Designing a nanobody against human SUSD2

This site on Sushi domain-containing protein 2 (SUSD2) poses a mixed chemical problem: its strands offer hydrophobic side chains and backbone groups that need hydrogen-bond partners, while the neighbouring loops carry both kinds of charge. All structures and outcomes here are computed predictions, plausible but untested by experiment.

Target sequence: RLASAFGDPHFVTFDGTNFTFNGRGEYVLLEAALTDLRVQARAQPGTMSNGTETRGTGLTAVAVQEGNSDVVEVRLANRTGGLEVLLNQEVLSFTEQSWMDLKGMFLSVAAGDRVSIMLASGAGLEVSVQGPFLSVSVLLPEKFLTHTHGLLGTLNNDPTDDFTLHSGRVLPPGTSPQELFLFGANWTVHNASSL

Starting nanobody: EVQLVESGGGLVQPGGSLRLSCAASGFKFRSYAMSWVRQAPGKGLEWIGRIYTSGSTSYNPSLKSLVTISRDNSKNTLYLQMNSLRAEDTATYYCAKGRWTFTSGTLEYTFDYWGQGTTVTVSS

A model of the two together, with the target as the first chain:
Amino acid sequence: RLASAFGDPHFVTFDGTNFTFNGRGEYVLLEAALTDLRVQARAQPGTMSNGTETRGTGLTAVAVQEGNSDVVEVRLANRTGGLEVLLNQEVLSFTEQSWMDLKGMFLSVAAGDRVSIMLASGAGLEVSVQGPFLSVSVLLPEKFLTHTHGLLGTLNNDPTDDFTLHSGRVLPPGTSPQELFLFGANWTVHNASSL
Amino acid sequence: EVQLVESGGGLVQPGGSLRLSCAASGFKFRSYAMSWVRQAPGKGLEWIGRIYTSGSTSYNPSLKSLVTISRDNSKNTLYLQMNSLRAEDTATYYCAKGRWTFTSGTLEYTFDYWGQGTTVTVSS
């Protein structure tokens, strides 16, 4: 099952719910206790060519860890407009290699602007550049059914509970823009949980 | 052609320590996870551990307190440090190269090349 986040930022959940959330900060895209999978993203304004900020926010970094795997972060590079990859908080160079065997995952980089991560569970993450922001896609195998939380929703073939808060409370269908912002803000990453 | 050459084996007293080396060539060493495996006389293969390109490690739980795996990517060399050696640690020690492969919806780590091994004998 596929979910994505792109643009300013627009989210498509695993069950197909679409929404936009213009938060600033770090947010939980996905948590799955089945394999201790965690995907977090940073949302912030982009920088236009004239040096001013964009009016909305979008994703500028994404980080992933599964169980006790290595930790990978993919972020926009400040000066080159491409992607920068951090492995356990250290910047990687891909000048002599385009892929690596990591603990619990396989990492590859295509053309310096597309990063693919394949996790031991079979979960996949693809990150590319889209304008001033990242485009992020997450693919989950069927064993994750009923095991997901976060901004990308609950994977249970029922889109009506995709706006589930950290507490387990479900926001009703027809949620107002103000309530959607509360849903997004509810999944804020705190310092102790930050990847 | 992939080559893995182990060295550093020999006779050591019980309670002693030994450091094995594995010189690698014929592939991009720094892209691959590397493993140590041993085989005691008349026994099957026993996985010791693996070190990933990040420097992160995974160990056989029964051996974790006795061994340390490290690598030097600038020298294309894999190391195995063994401490508090016992007679049952007598074996031929192999380094191995493998890779993650995607099968049936999961990643599985598979070995594709082994060295000839180096023999460690723990005896009084």
């Amino acid at each position: 099952r596929l979910a994505s986040a792109f643009g300013d930022p627009h989210f498509v959940t695993f069950d197909g719910t679409n929404f936009t959330f213009n938060g600033r900060g770090e947010y939980v895209l996905l948590e799955a206790a089945l394999t201790d999978l965690r995907v977090q993203a940073r949302a912030q304004p982009g920088t236009m060519s004239n040096g001013t900020e964009t009016r909305g926010t979008g994703l500028t970094a994404v980080a992933v860890q599964e169980g006790n795997s290595d930790v990978v972060e993919v972020r926009l590079a400040n000066r080159t407009g491409g992607l920068e990859v951090l492995l356990n908080q250290e910047v990687l160079s891909f000048t002599e290699q385009s892929w690596m065997d990591l603990k619990g995952m396989f990492l590859s980089v295509a053309a310096g602007d597309r990063v693919s991560i394949m996790l031991a569970s079979g979960a996949g993450l693809e990150v590319s550049v889209q304008g001033p922001f990242l485009s992020v896609s997450v693919l989950l195998p069927e064993k994750f059914l009923t095991h997901t939380h976060g901004l990308l929703g609950t994977l249970n073939n029922d889109p009506t509970d995709d706006f589930t808060l950290h507490s387990g409370r479900v926001l009703p269908p027809g949620t107002s823009p103000q309530e959607l912002f509360l849903f997004g803000a509810n999944w804020t990453v705190h310092n102790a949980s930050s990847l | 052609e992939v080559q893995l050459v182990e060295s550093g084996g020999g006779l050591v007293q019980p309670g002693g320590s030994l450091r094995l080396s594995c010189a690698a060539s014929g592939f991009k060493f720094r892209s691959y996870a590397m493993s140590w495996v041993r085989q005691a006389p008349g026994k099957g293969l026993e996985w010791i551990g693996r070190i990933y390109t990040s420097g992160s490690t995974s160990y056989n739980p029964s051996l974790k307190s006795l061994v340390t795996i490290s690598r030097d990517n600038s020298k294309n060399t894999l190391y195995l440090q063994m401490n508090s050696l016992r007679a049952e640690d007598t074996a031929t020690y192999y380094c191995a190269k493998g890779r993650w492969t995607f099968t049936s919806g999961t990643l599985e780590y598979t070995f594709d090349y082994w060295g000839q091994g180096t023999t460690v004998t723990v005896s009084s």

Numbering is sequential along each chain, and residues belong to the binder unless marked as the target's. Each design is built on and compared with the reference, the best design so far.

1. Is Thr53→Ser a gain or a loss for binding, in your view? Prediction: seemingly a large gain. This CDR2 residue keeps its backbone pairing with target Asp101, gives up another hydrogen bond to that backbone, and now packs against target Met100. Removing threonine's methyl group may let it sit closer to the strand. This design becomes the reference.

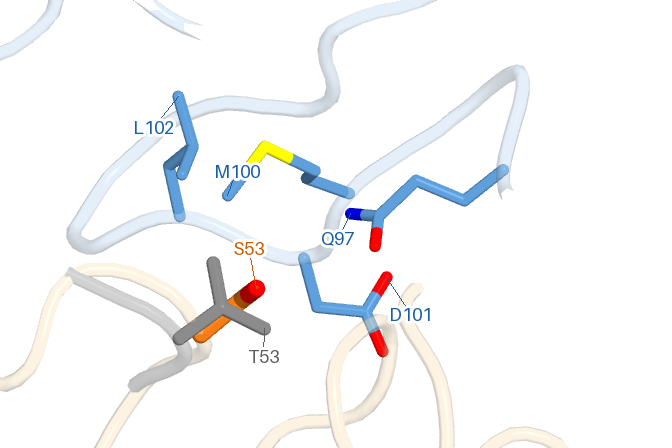
Thr53→Ser, with the old side chain gray, the new one orange, and target Gln97, Met100, Asp101 and Leu102 blue. Here and below, any dashes link polar atoms that lie close in one sampled model; only those that persist from model to model count as bonds in the text.

2. Would Trp100→Tyr + Phe102→Trp + Gly105→Ser be a gain or a loss? Prediction: neither, so the reference stays. In CDR3, Tyr100 still lies against target Asp101, adds packing with target Met105 and Phe106, and shifts a hydrogen bond from the backbone of target Met105 to that of target Gly104. Trp102 keeps target Met118 and reaches target Gly122, while position 105 remains peripheral.

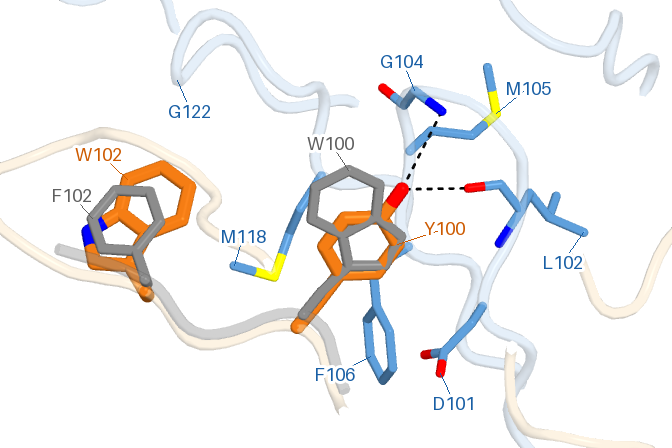
Trp100→Tyr + Phe102→Trp beside target Asp101, Met105, Phe106 and Met118.

3. Is binding better after just Trp100→Tyr + Phe102→Trp? Prediction: not better, essentially unchanged. The rings make the same contacts as in design 2, and Arg30 and Tyr109 gain hydrogen bonds to target Gln97 and Asp101, respectively. Added contacts need not mean a better design.

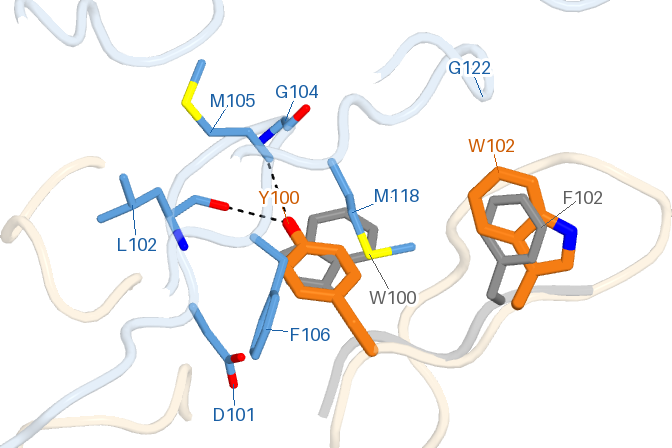
Trp100→Tyr + Phe102→Trp with target Gly104, Phe106, Met118 and Gly122.

4. Will Tyr32→Glu let the binder engage the target more strongly? Prediction: no, about as strongly. This CDR1 position still rests against target Trp99, but now brings a negative charge near target Asp101. The aromatic ring appears dispensable, although the acid offers no advantage and is not kept.

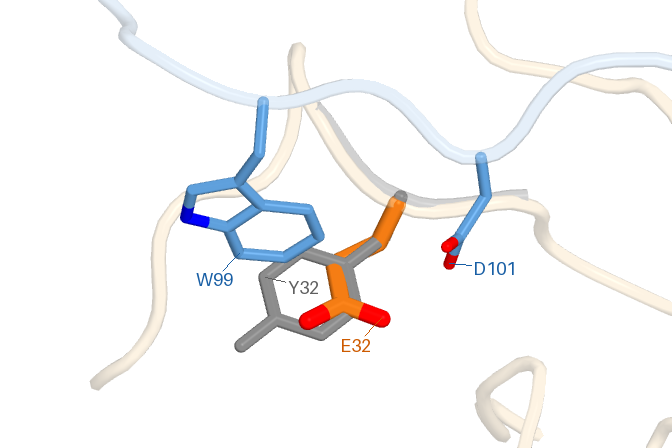
Tyr32→Glu beside target Trp99 and Asp101.

5. Could you check whether Trp100→Tyr + Gly105→Ser gives the target a stronger partner than the reference? Prediction: yes, slightly stronger. Tyr100 again adds packing with target Met105 and Phe106, Leu107 also meets that phenylalanine, and Ser105 newly grazes target Pro141. The smaller ring may fit this patch better, but neither mutation is tested alone. Both are carried forward.

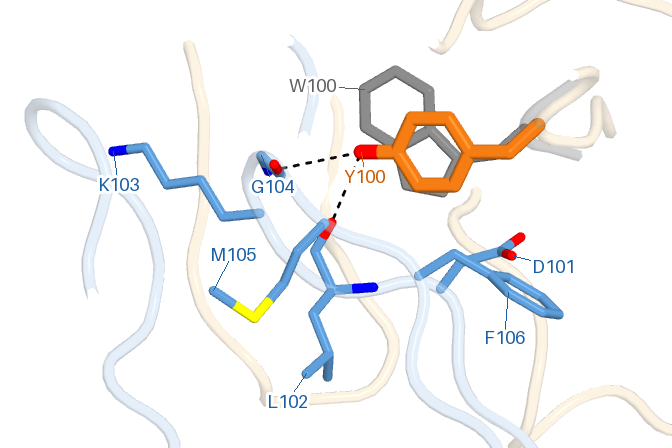
Trp100→Tyr with target residues Asp101 through Phe106.

6. Would you call Thr106→Asn a gain or a loss for binding? Prediction: seemingly a wash. Either CDR3 side chain only skims the target loop from Ala120 to Gly122. A faint contact with target Lys143 disappears, while the backbone of Ser105 gains a hydrogen bond to that lysine. The reference keeps threonine.

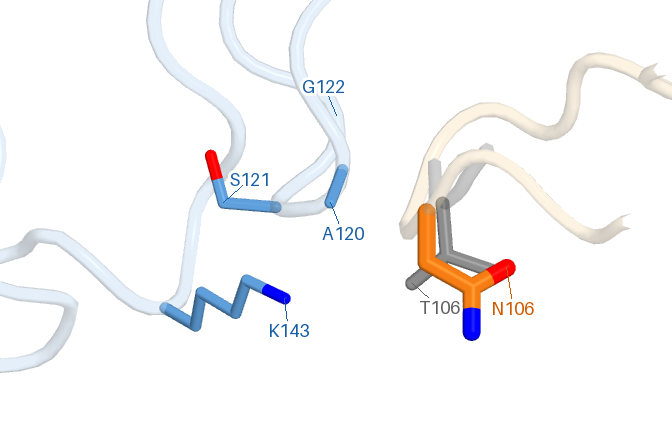
Thr106→Asn near target Ala120, Ser121, Gly122 and Lys143.

7. Would Ser54→Gly + Ser58→Asp + Ser105→Gly be a gain or a loss? Prediction: neither one. In CDR2, Gly54 gives up serine's hydrogen bond to target Asp70 and its packing with target Leu87. Asp58 turns a glancing contact with target Lys103 into a salt bridge, but the backbone of Thr57 loses its hydrogen bond to that lysine. Position 105 stays marginal. Gains and losses may cancel, and the reference stands.

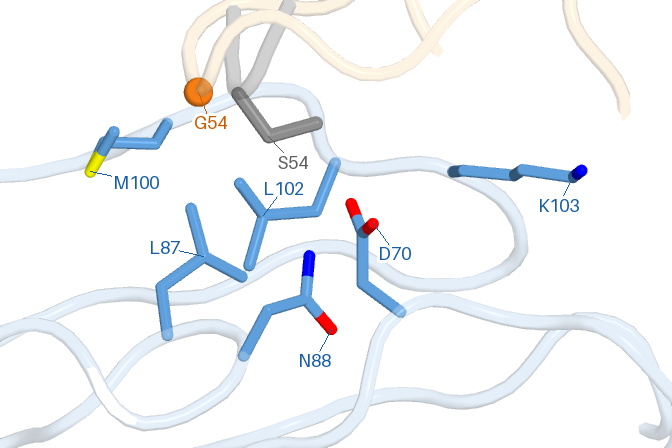
Ser54→Gly near target Asp70, Leu87, Asn88 and Lys103.

8. Is binding better after Ser54→Gly + Phe102→Trp, or not? Prediction: no better, about the same. Position 54 again loses its hydrogen bond to target Asp70, while Arg30 and Ser53 gain packing with target Glu96 and Asp101, respectively. Trp102 covers target Met118 and Gly122, as phenylalanine already does in this reference. The pair is set aside.

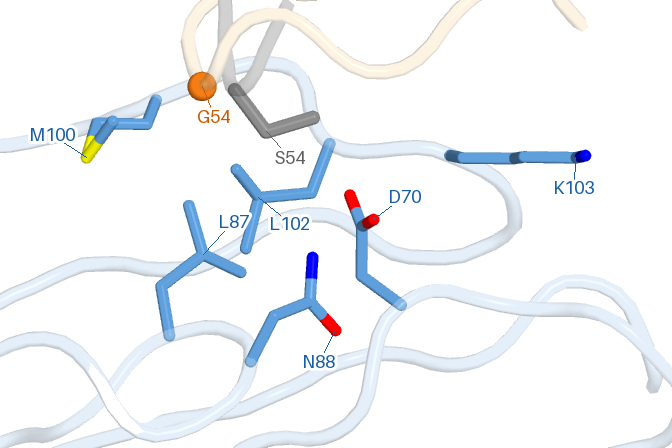
Ser54→Gly with target Asp70, Leu87, Met100 and Leu102.

9. Will Ser54→Gly + Thr101→Val let the binder engage more strongly? Prediction: yes, slightly more strongly. Gly54 sheds serine's contacts, Arg30 and Ser53 pack as in design 8, and Tyr109 settles against target Asp101. Position 101 in CDR3 makes no lasting target contact before or after. Altered loop shape may be responsible, but neither mutation can take sole credit. Both join the reference.

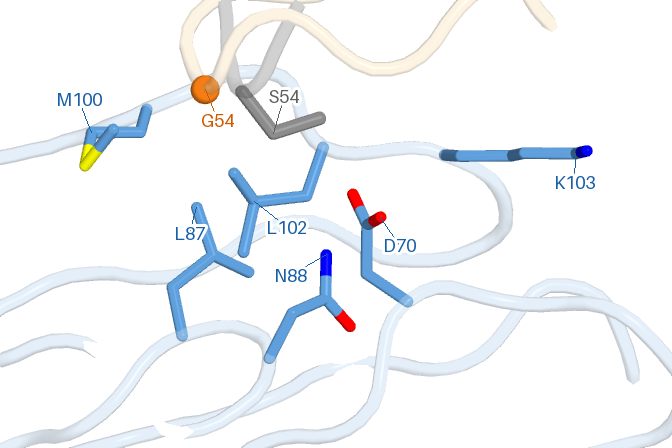
Ser54→Gly among target Asp70, Leu87, Met100 and Lys103.

10. Could you check whether Arg30→Glu gives the target a stronger partner? Prediction: no, a slightly weaker one. Arg30 in CDR1 lies against target Glu96 and Gln97 and forms a salt bridge with the former. Glutamate loses these contacts and sets acid beside acid, which probably explains the cost. Arginine stays.

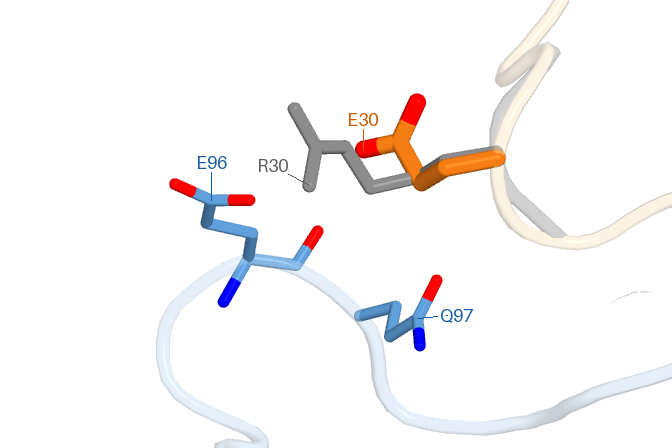
Arg30→Glu beside target Glu96 and Gln97.

11. In your view, is Ser31→Tyr + Tyr32→Trp + Thr57→Glu a gain or a loss? Prediction: seemingly a large loss. Ser31 hydrogen-bonds to the target backbone at Trp99 and Asp101, whereas Tyr31 engages target Glu96, Gln97 and Met100 instead. Ala33 loses its backbone hydrogen bond to target Asp101, and Arg30 loses its packing. Trp32 still meets target Trp99, and the backbone of Glu57 gains a hydrogen bond to target Lys103. Added bulk may pry CDR1 off the strand, though the mutations are not tested separately. None is kept.

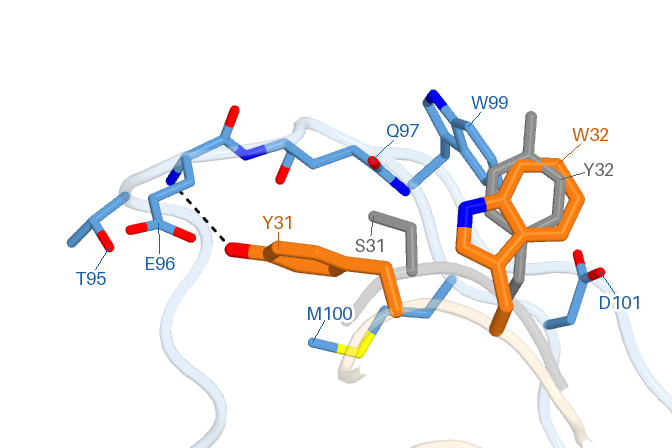
Ser31→Tyr + Tyr32→Trp with target Glu96, Gln97, Trp99, Met100 and Asp101.

12. Would Val101→Thr + Phe102→Trp + Ser105→Gly be a gain or a loss? Prediction: neither. Position 101 stays off the target, Trp102 repeats phenylalanine's contacts, and Gly105 gives up only faint ones. At target Asp101, Tyr109 gains a hydrogen bond while Ser53 loses its packing. The reference is unchanged.

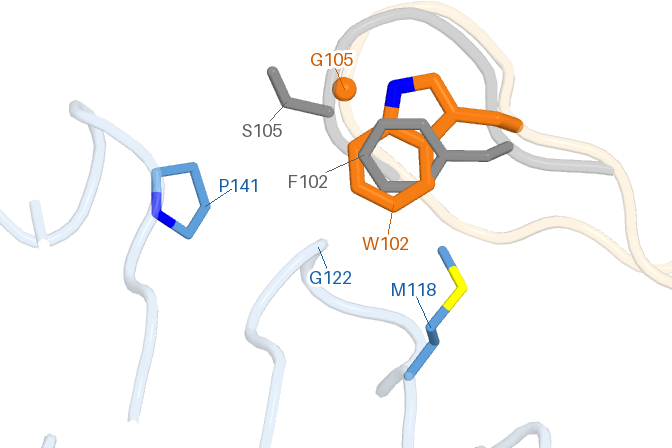
Phe102→Trp + Ser105→Gly near target Met118, Gly122 and Pro141.

13. Is binding better after Phe102→Trp + Thr103→Val + Ser105→Gly? Prediction: not better, much the same. Positions 102 and 105 behave as in design 12, and neither residue at 103 touches the target consistently. Leu107 loses packing with target Met105 and Phe106, perhaps offset by a hydrogen bond from Tyr109 to target Asp101. The reference holds.

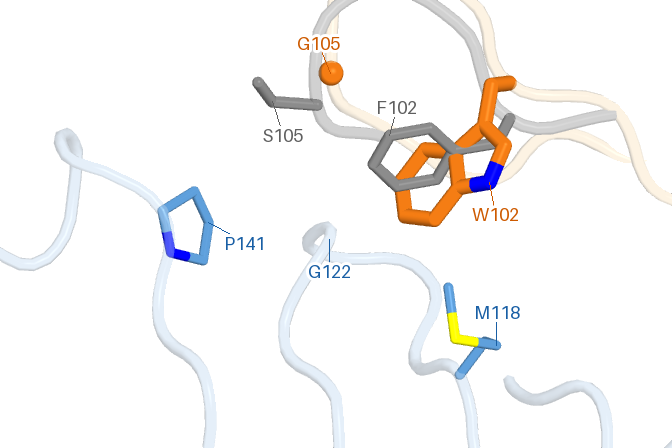
Phe102→Trp + Ser105→Gly with target Met118, Gly122 and Pro141.

14. Will Val101→Thr + Phe102→Trp + Ser104→Gly let the binder engage more strongly? Prediction: no, about as strongly. Positions 101 and 104 have no persistent target contact, and the larger ring at 102 finds no new partner. These mutations are not adopted.

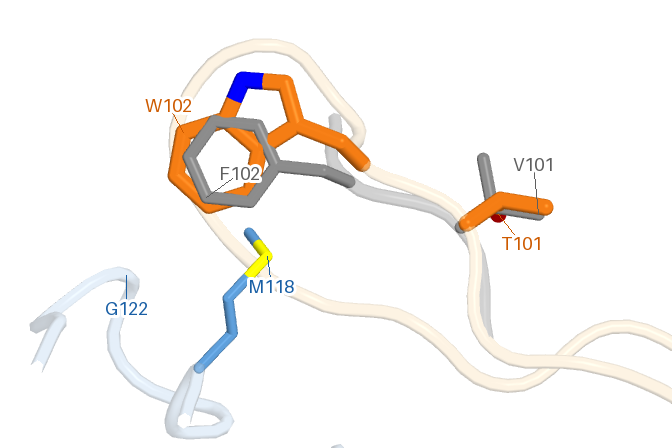
Phe102→Trp + Val101→Thr with target Met118 and Gly122.

The best overall is design 9, carrying Thr53→Ser + Ser54→Gly + Trp100→Tyr + Thr101→Val + Gly105→Ser. It is predicted to bind far better than the starting nanobody, with a confidently modelled interface.

Final sequence: EVQLVESGGGLVQPGGSLRLSCAASGFKFRSYAMSWVRQAPGKGLEWIGRIYSGGSTSYNPSLKSLVTISRDNSKNTLYLQMNSLRAEDTATYYCAKGRYVFTSSTLEYTFDYWGQGTTVTVSS

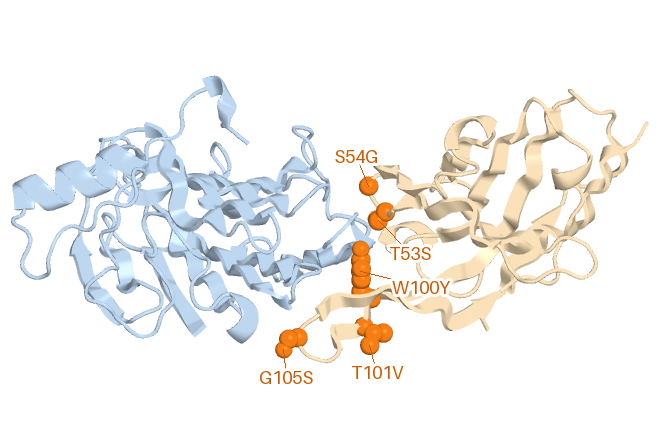
The whole final complex, with the target pale blue, the binder pale orange, and side chains that differ from the start as orange spheres.

The predictions favor a binder whose backbone fits closely against target Trp99 through Asp101, using small residues at 31, 33 and 53. Serine at 53 is the clearest single gain. They also favor arginine at 30, opposite target Glu96. Tyr52 and Ser56, never varied, contact target Lys103.

In CDR3, the favored design covers target Met105, Phe106 and Met118 with aromatic rings at 100 and 102 and leucine at 107. Tyr100 with Ser105, and Gly54 with Val101, bring slight predicted gains as pairs, while no design with tryptophan at 102 improves on its reference. The predictions argue against an acid at 30 and, most strongly, against bulkier residues at 31 and 32 combined with glutamate at 57.